We start with a 74-residue minibinder that lays its second and third helices against helices of its target, an HPt domain-containing protein from Colwelliaceae.

The target: MNYTEQLDVNLLDGYLDSLGQDIVQQMLDLYIEQSKTYIEDIIDSIAQESQVLWQERCHKMKGATGSVGLLTAHAKLVAIEKLPGQWPEKSAFISELNEINKNAVTAFKVWLDSK

The starting design: MSPERAARAARELARRLRGYSRLARRMLAVVAERIVAIPDEGARERAIDVAVIIFVGLEGESEERVRRIYSPLR

Structure prediction before any mutation:
Amino acid sequence: MNYTEQLDVNLLDGYLDSLGQDIVQQMLDLYIEQSKTYIEDIIDSIAQESQVLWQERCHKMKGATGSVGLLTAHAKLVAIEKLPGQWPEKSAFISELNEINKNAVTAFKVWLDSK
Amino acid sequence: MSPERAARAARELARRLRGYSRLARRMLAVVAERIVAIPDEGARERAIDVAVIIFVGLEGESEERVRRIYSPLR
Repeated sequence: MNYTEQLDVNLLDGYLDSLGQDIVQQMLDLYIEQSKTYIEDIIDSIAQESQVLWQERCHKMKGATGSVGLLTAHAKLVAIEKLPGQWPEKSAFISELNEINKNAVTAFKVWLDSK
Repeated sequence: MSPERAARAARELARRLRGYSRLARRMLAVVAERIVAIPDEGARERAIDVAVIIFVGLEGESEERVRRIYSPLR
């Protein structure tokens, strides 16, 4: 699998070298758990039709994706975080974000298993 | 580092991380447990550099502030 477009492999290799595979696995497990909460919270901001909550909650997930090197997920959140407007359009972004997050987690697992 | 010093460092780090996000507290606690187990001081410093990168990414804090938060692990 080609994960160099989805993952910041230079960052993650640095984590592996300094912390070891067990710790990097635990970081991934924590991200997976928390990412469900991030997405639920972003969905809630749509239900409330709150631009402030949308931006705050997207920003929080954006930081997490960056910290674990999920390039595609991070880029998506950069693109949508500050978009004003249509709440139906924002619902479509959630479907895309879920798929990107699932693919990112899969890519990370494949990368980690290859080490 | 000794078990007693490691325990004190962990408690102090937990105090310094209060007020940050749940993910930051949990992830950085896991990283800190690894760091205190590293016997080589140079390798421990390199692992702290990684923890700083993670924390800055998660919270947007300055590197200087994060290094102060992590100082008990040195």

On binder helix 2, Met27 meets the target's own Met27, Val30 and Val31 rest on target Ile23, and Arg34 lies across target Leu19 and Ile23. On helix 3, Val50 covers target Tyr15, Ser18 and Leu19, while Ile54 sits against target Tyr15 and Met27. Every structure and outcome here is computed, and none is measured. Each mutant is built on the running best and compared with it.

## Mutant 1: Arg26

First comes isoleucine in place of Arg26, a helix 2 residue with no stable target contact at this stage. The mutant ranks worse. Isoleucine only grazes target Gln26, and the contacts leave the loss unexplained.

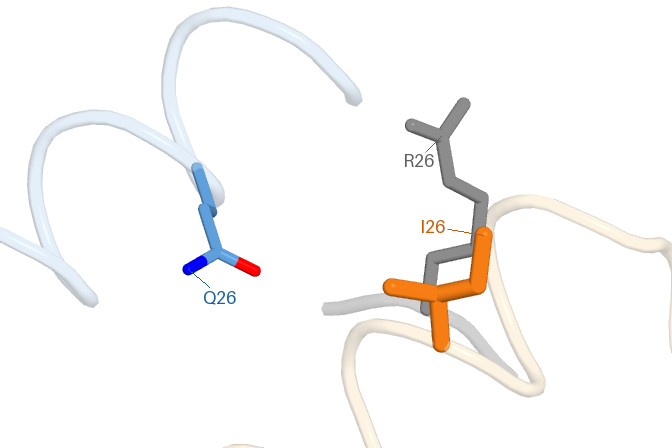
Isoleucine (orange) in place of Arg26 (gray) near target Gln26 (blue), with the old binder overlaid on the new pose. Throughout, dashed lines are the polar contacts of just the one model drawn; some don't hold up in repeat predictions, and the text doesn't count them.

## Mutant 2: Arg34

Now take isoleucine in place of Arg34, which lies on target Leu19 and Ile23. The predicted loss is large, and the binder cannot be placed reliably. A short, branched side chain may lack the reach to cover that pair.

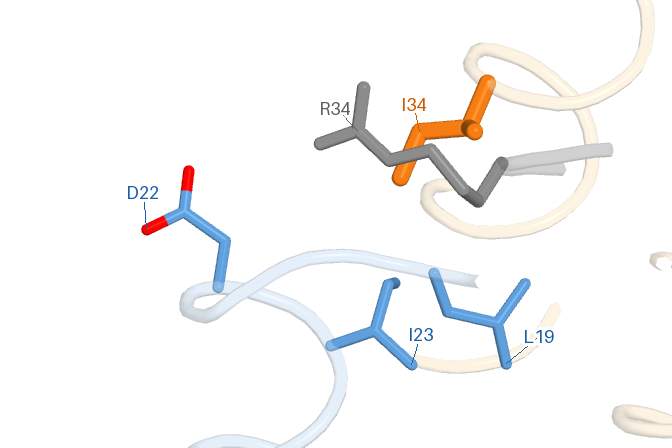
Isoleucine in place of Arg34, with target Leu19, Asp22 and Ile23.

## Mutant 3: Leu23, Arg46, Ala47, Val50

Here we have glutamine in place of Leu23, proline in place of Arg46, isoleucine in place of Ala47 and glutamate in place of Val50. The first three touch the target only lightly, while Val50 covers target Tyr15, Ser18 and Leu19. The calculation strongly disfavors the set and finds no dependable pose. A proline within a helix or a buried charge could be responsible, but we cannot separate the swaps.

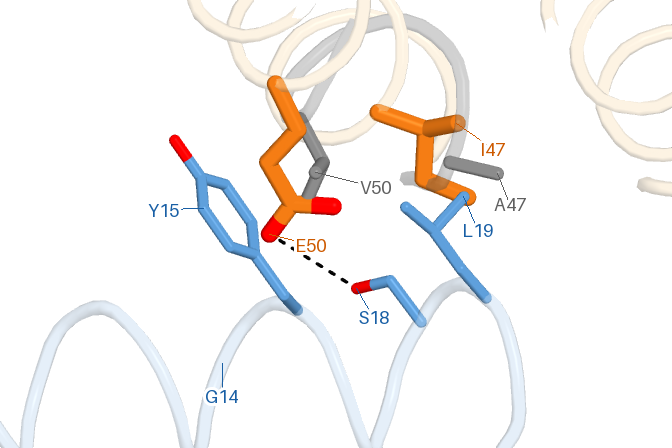
Glutamate in place of Val50 and isoleucine in place of Ala47, with target Gly14, Tyr15, Ser18 and Leu19.

## Mutant 4: Val66

Next is alanine in place of Val66, on helix 4, with no lasting target contact. This brings a large predicted gain and becomes the running best. Alanine also stays off the target, but binder Leu23 now meets target Ala64. The effect is presumably indirect, perhaps through how the binder's helices settle together.

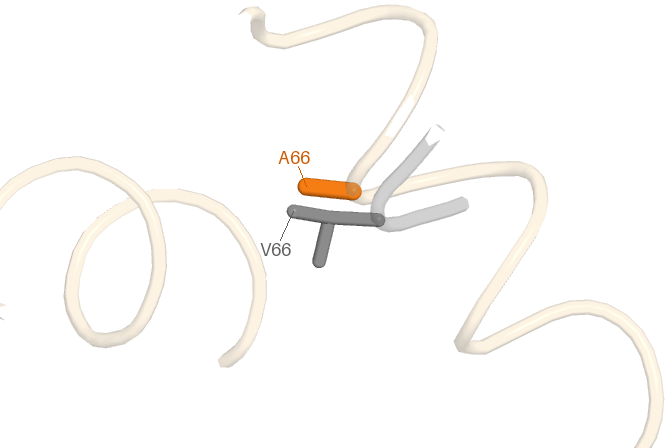
Alanine in place of Val66, with no target residue close enough to draw.

## Mutant 5: Arg18, Glu45, Val50, Arg65

This mutant has alanine in place of Arg18, arginine in place of Glu45, tyrosine in place of Val50 and lysine in place of Arg65. Only Val50 holds steady contacts, with target Tyr15, Ser18 and Leu19. The set ranks better, and all four swaps carry forward.

Tyr50 spreads over target Leu11, Gly14, Tyr15 and Ser18. Binder Ile53 reaches target Leu11, and the backbones of binder Ile54 and Leu58 hydrogen-bond to target Ser67, although Leu23 leaves target Ala64. The ring plausibly fills the space over the glycine, but no single swap can take the credit.

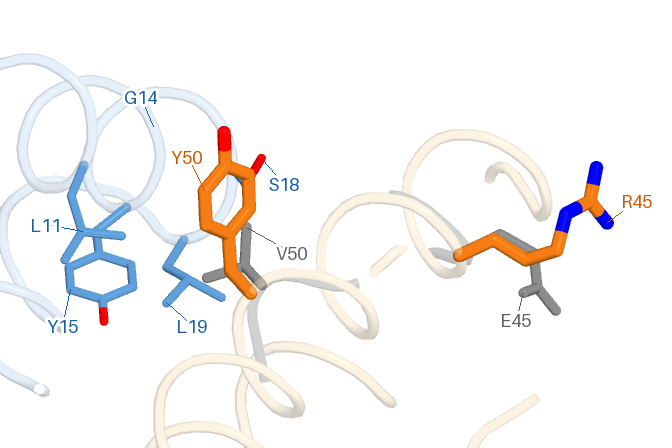
Tyrosine in place of Val50 and arginine in place of Glu45, with target Leu11, Gly14, Tyr15, Ser18 and Leu19.

## Mutant 6: Ala37

Consider serine in place of Ala37, on helix 2 and without a regular target partner. The ranking hardly moves, so alanine stays. Serine finds no partner either.

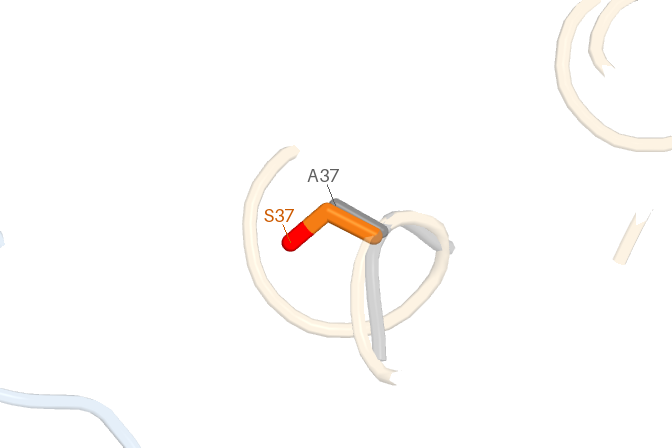
Serine in place of Ala37, with no target residue in drawing range.

## Mutant 7: Arg26

We turn to phenylalanine in place of Arg26. In the running best, this arginine lies along target Leu30 and forms a salt bridge with target Glu33. The swap is predicted to weaken binding greatly. The ring just brushes target Gln26, binder Leu23 loses target Gln34 and Tyr38, and Val31 loses target Leu19. The charge pair may help hold helix 2 in position.

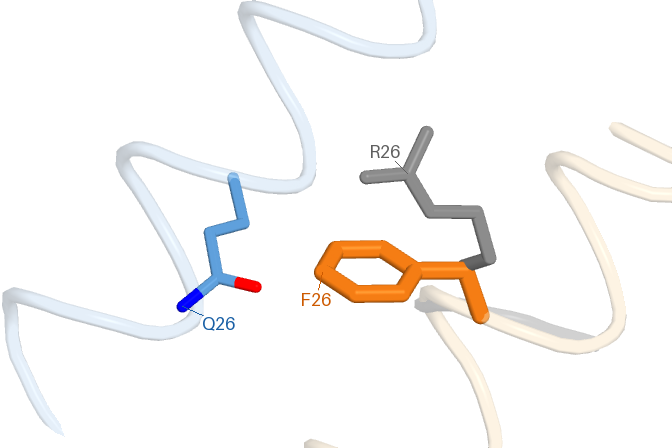
Phenylalanine in place of Arg26 near target Gln26, with the old binder overlaid on the new pose.

## Mutant 8: Arg26, Arg34, Ile53, Gly57

Now we have glutamate in place of Arg26, phenylalanine in place of Arg34, leucine in place of Ile53 and asparagine in place of Gly57. Arg26 pairs with target Glu33, and Arg34 by now hydrogen-bonds to the backbone of target Leu19. Ile53 rests on target Leu11, and Gly57 skims target Gly63 and Ser67.

The combination is computed to be very unfavorable. Glu26, Phe34 and Asn57 all lie against the target, but the salt bridge and the Leu19 hydrogen bond vanish. So do the backbone bonds to target Ser67 and most of the contact with target Leu11. Repulsion from target Glu33 may contribute, though no swap is isolated.

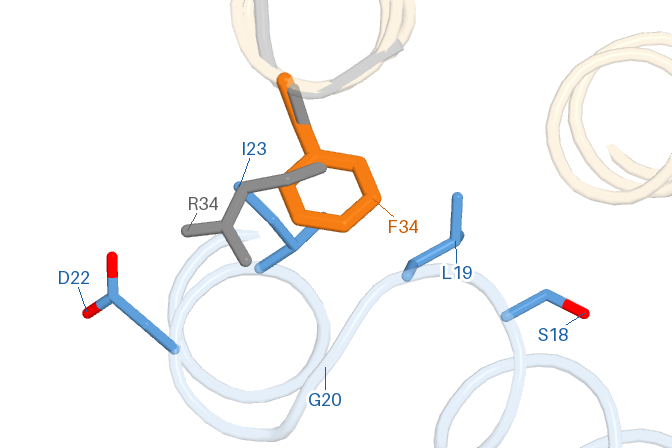
Phenylalanine in place of Arg34, with target Ser18, Leu19, Gly20, Asp22 and Ile23.

## Mutant 9: Tyr50

What about histidine in place of Tyr50, which covers target Leu11, Gly14, Tyr15 and Ser18? It ranks about the same, and tyrosine stays. Histidine gives up Leu11 but hydrogen-bonds to Ser18 and the Gly14 backbone, which may be an even trade.

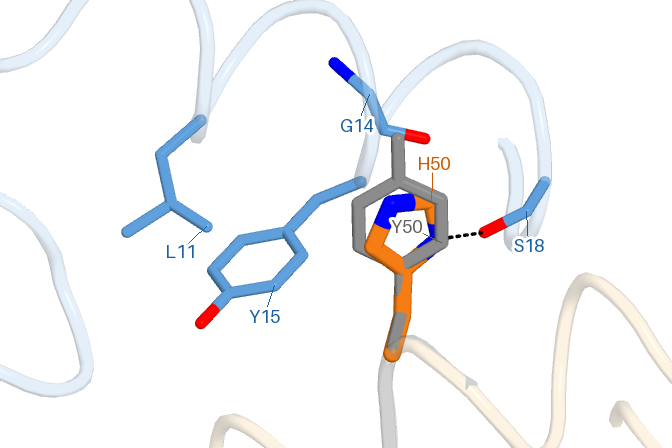
Histidine in place of Tyr50, with target Leu11, Gly14, Tyr15 and Ser18.

## Mutant 10: Val31

On helix 2, we put methionine in place of Val31, which currently rests on target Leu19. The result is a predicted loss. Methionine keeps Leu19 and adds target Met27, while the binder's Met27 gains target Tyr31. The added contacts don't explain the outcome, though a longer, floppier chain may cost more to fit.

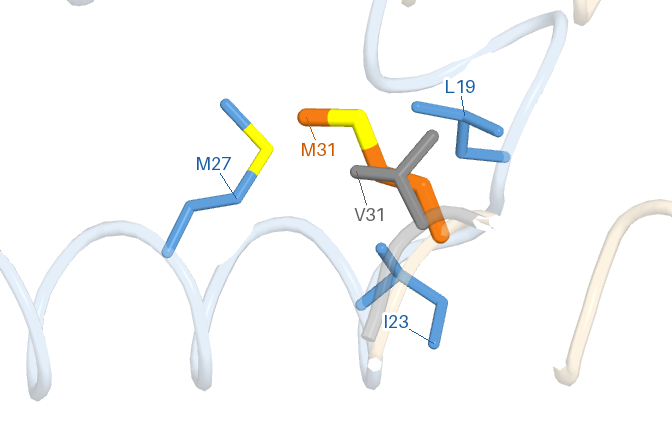
Methionine in place of Val31, with target Leu19, Ile23 and Met27.

## Mutant 11: Arg26

Here is histidine in place of Arg26, the partner of target Leu30 and Glu33. It ranks far worse. Histidine scarcely reaches target Gln26, and the pose shifts: binder Val31, Tyr50 and Ile53 find new contacts, while Leu23 leaves target Gln34 and Tyr38. Shorter and mostly neutral, histidine probably cannot replace the salt bridge.

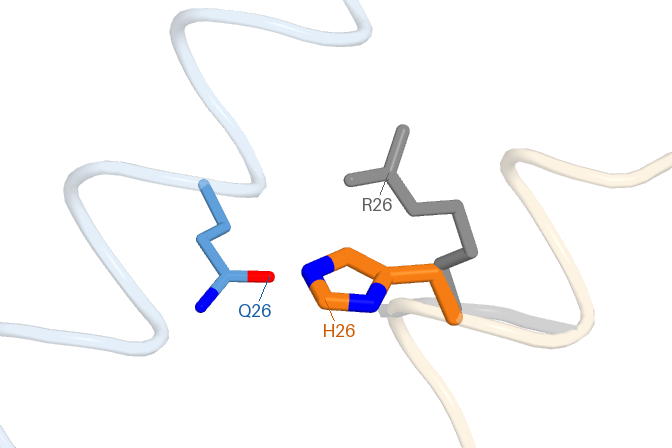
Histidine in place of Arg26 near target Gln26, with the old binder overlaid on the new pose.

## Mutant 12: Ile53

On helix 3, take aspartate in place of Ile53, which leans on target Leu11. The calculation disfavors it. Aspartate only brushes target Ser67, and binder Tyr50 loses target Leu11 as well. A charge likely sits poorly beside this nonpolar patch.

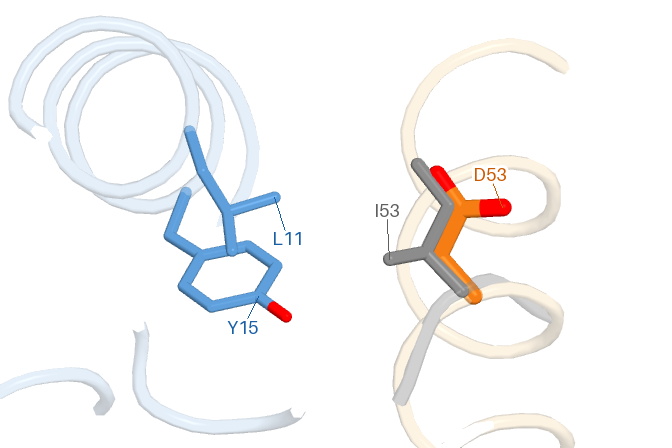
Aspartate in place of Ile53, with target Leu11 and Tyr15.

## Mutant 13: Leu23

Next comes phenylalanine in place of Leu23, on helix 2 against target Leu30, Gln34 and Tyr38. The prediction is essentially unchanged, so leucine remains. The ring trades target Tyr38 for Tyr31, suggesting room for either hydrophobic shape.

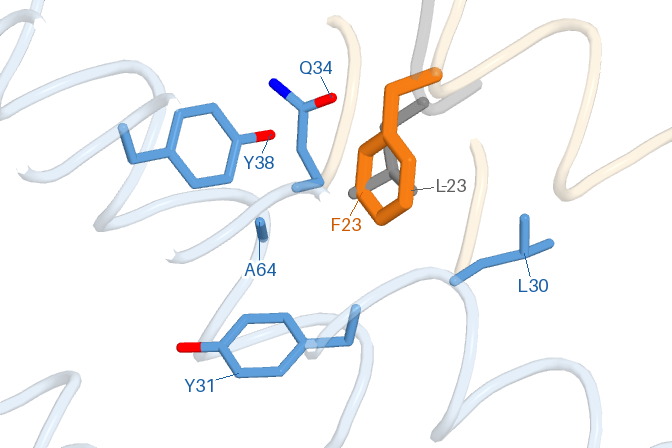
Phenylalanine in place of Leu23, with target Leu30, Tyr31, Gln34, Tyr38 and Ala64.

## Mutant 14: Ala47

Consider leucine in place of Ala47, on helix 3 and just within reach of target Ser18 and Leu19. A large predicted loss follows, with no trustworthy pose. Space here is probably tight, which would also fit mutant 3 and its isoleucine at this position.

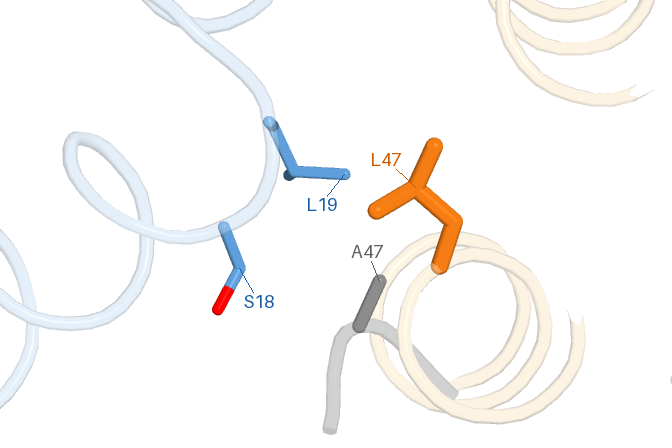
Leucine in place of Ala47, with target Ser18 and Leu19.

## Mutant 15: Phe55

Now take histidine in place of Phe55, a helix 3 residue with no persistent target contact. The swap is predicted to strengthen binding and joins the running best. Histidine also stays off the target, while binder Val31 gains target Met27 and Ile53 loses target Leu11. A small adjustment of the helices may be the reason.

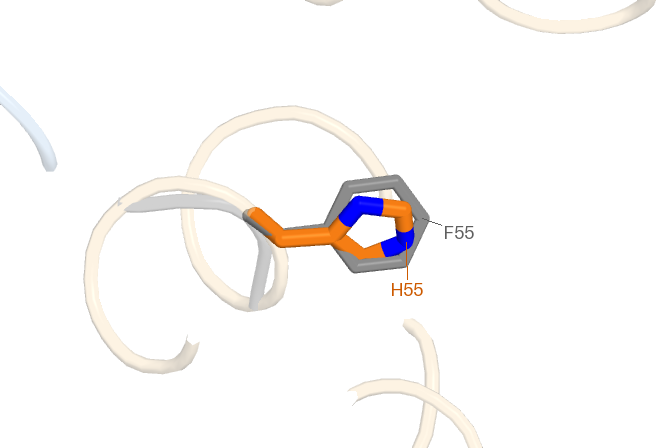
Histidine in place of Phe55, with no target residue near enough to show.

## Mutant 16: Tyr50

On this background we revisit histidine in place of Tyr50, which still covers target Leu11, Gly14, Tyr15 and Ser18. The swap is computed to be roughly neutral, and tyrosine stays. Histidine rests on Gly14 and Tyr15 and hydrogen-bonds to Ser18, perhaps again offsetting the loss of Leu11.

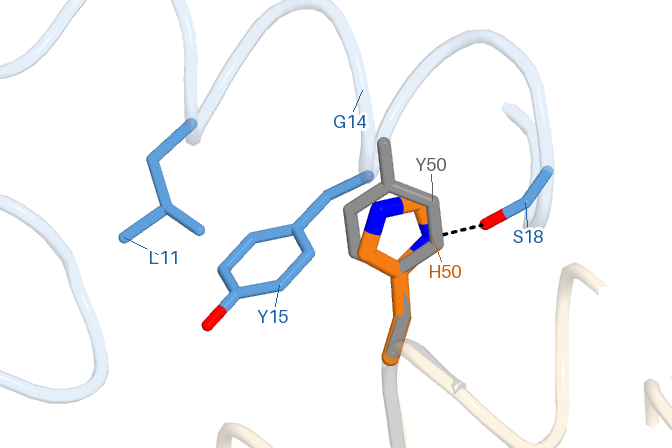
Histidine in place of Tyr50, beside target Leu11, Gly14, Tyr15 and Ser18.

## What this target wants

The best design overall is mutant 15, which ranks far better than the start and has a confidently predicted interface. Its changed residues are Ala18, Arg45, Tyr50, His55, Lys65 and Ala66.

Its sequence: MSPERAARAARELARRLAGYSRLARRMLAVVAERIVAIPDEGARRRAIDYAVIIHVGLEGESEEKARRIYSPLR

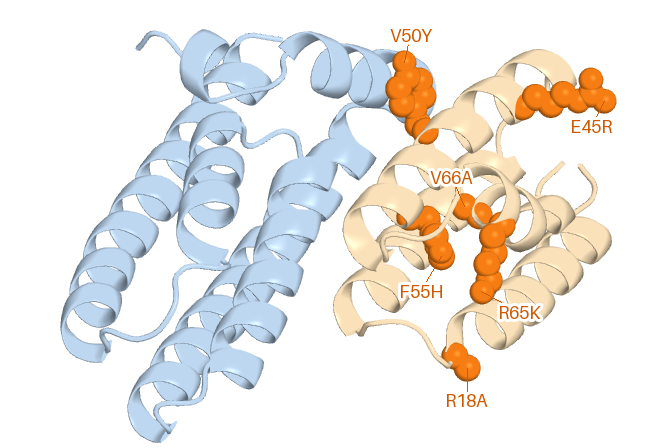
The whole final complex, with the target pale blue, the binder pale orange and side chains that differ from the start as orange spheres.

On binder helix 2, the predictions favor a hydrophobic strip flanked by arginines. Leu23, Met27, Val30 and Val31 cover the surface around target Leu19, Ile23, Met27 and Leu30. Position 23 accepts phenylalanine, while 31 prefers valine to methionine. Binder Arg22 and Arg26 pair with target Glu33, and Arg34 reaches the backbone of target Leu19.

On helix 3, they favor a small residue at 47 and accept either tyrosine or histidine at 50, over target Gly14 and Tyr15. Binder Ile54 and Leu58 add nonpolar contact and backbone hydrogen bonds to target Ser67, though neither is varied here. Away from the interface, Ala66 and His55 are each favored, so positions that never touch the target deserve attention too.

The predictions argue against giving up the binder's long, positive side chains at 26 and 34, adding bulk at 47, or placing a negative charge at 53.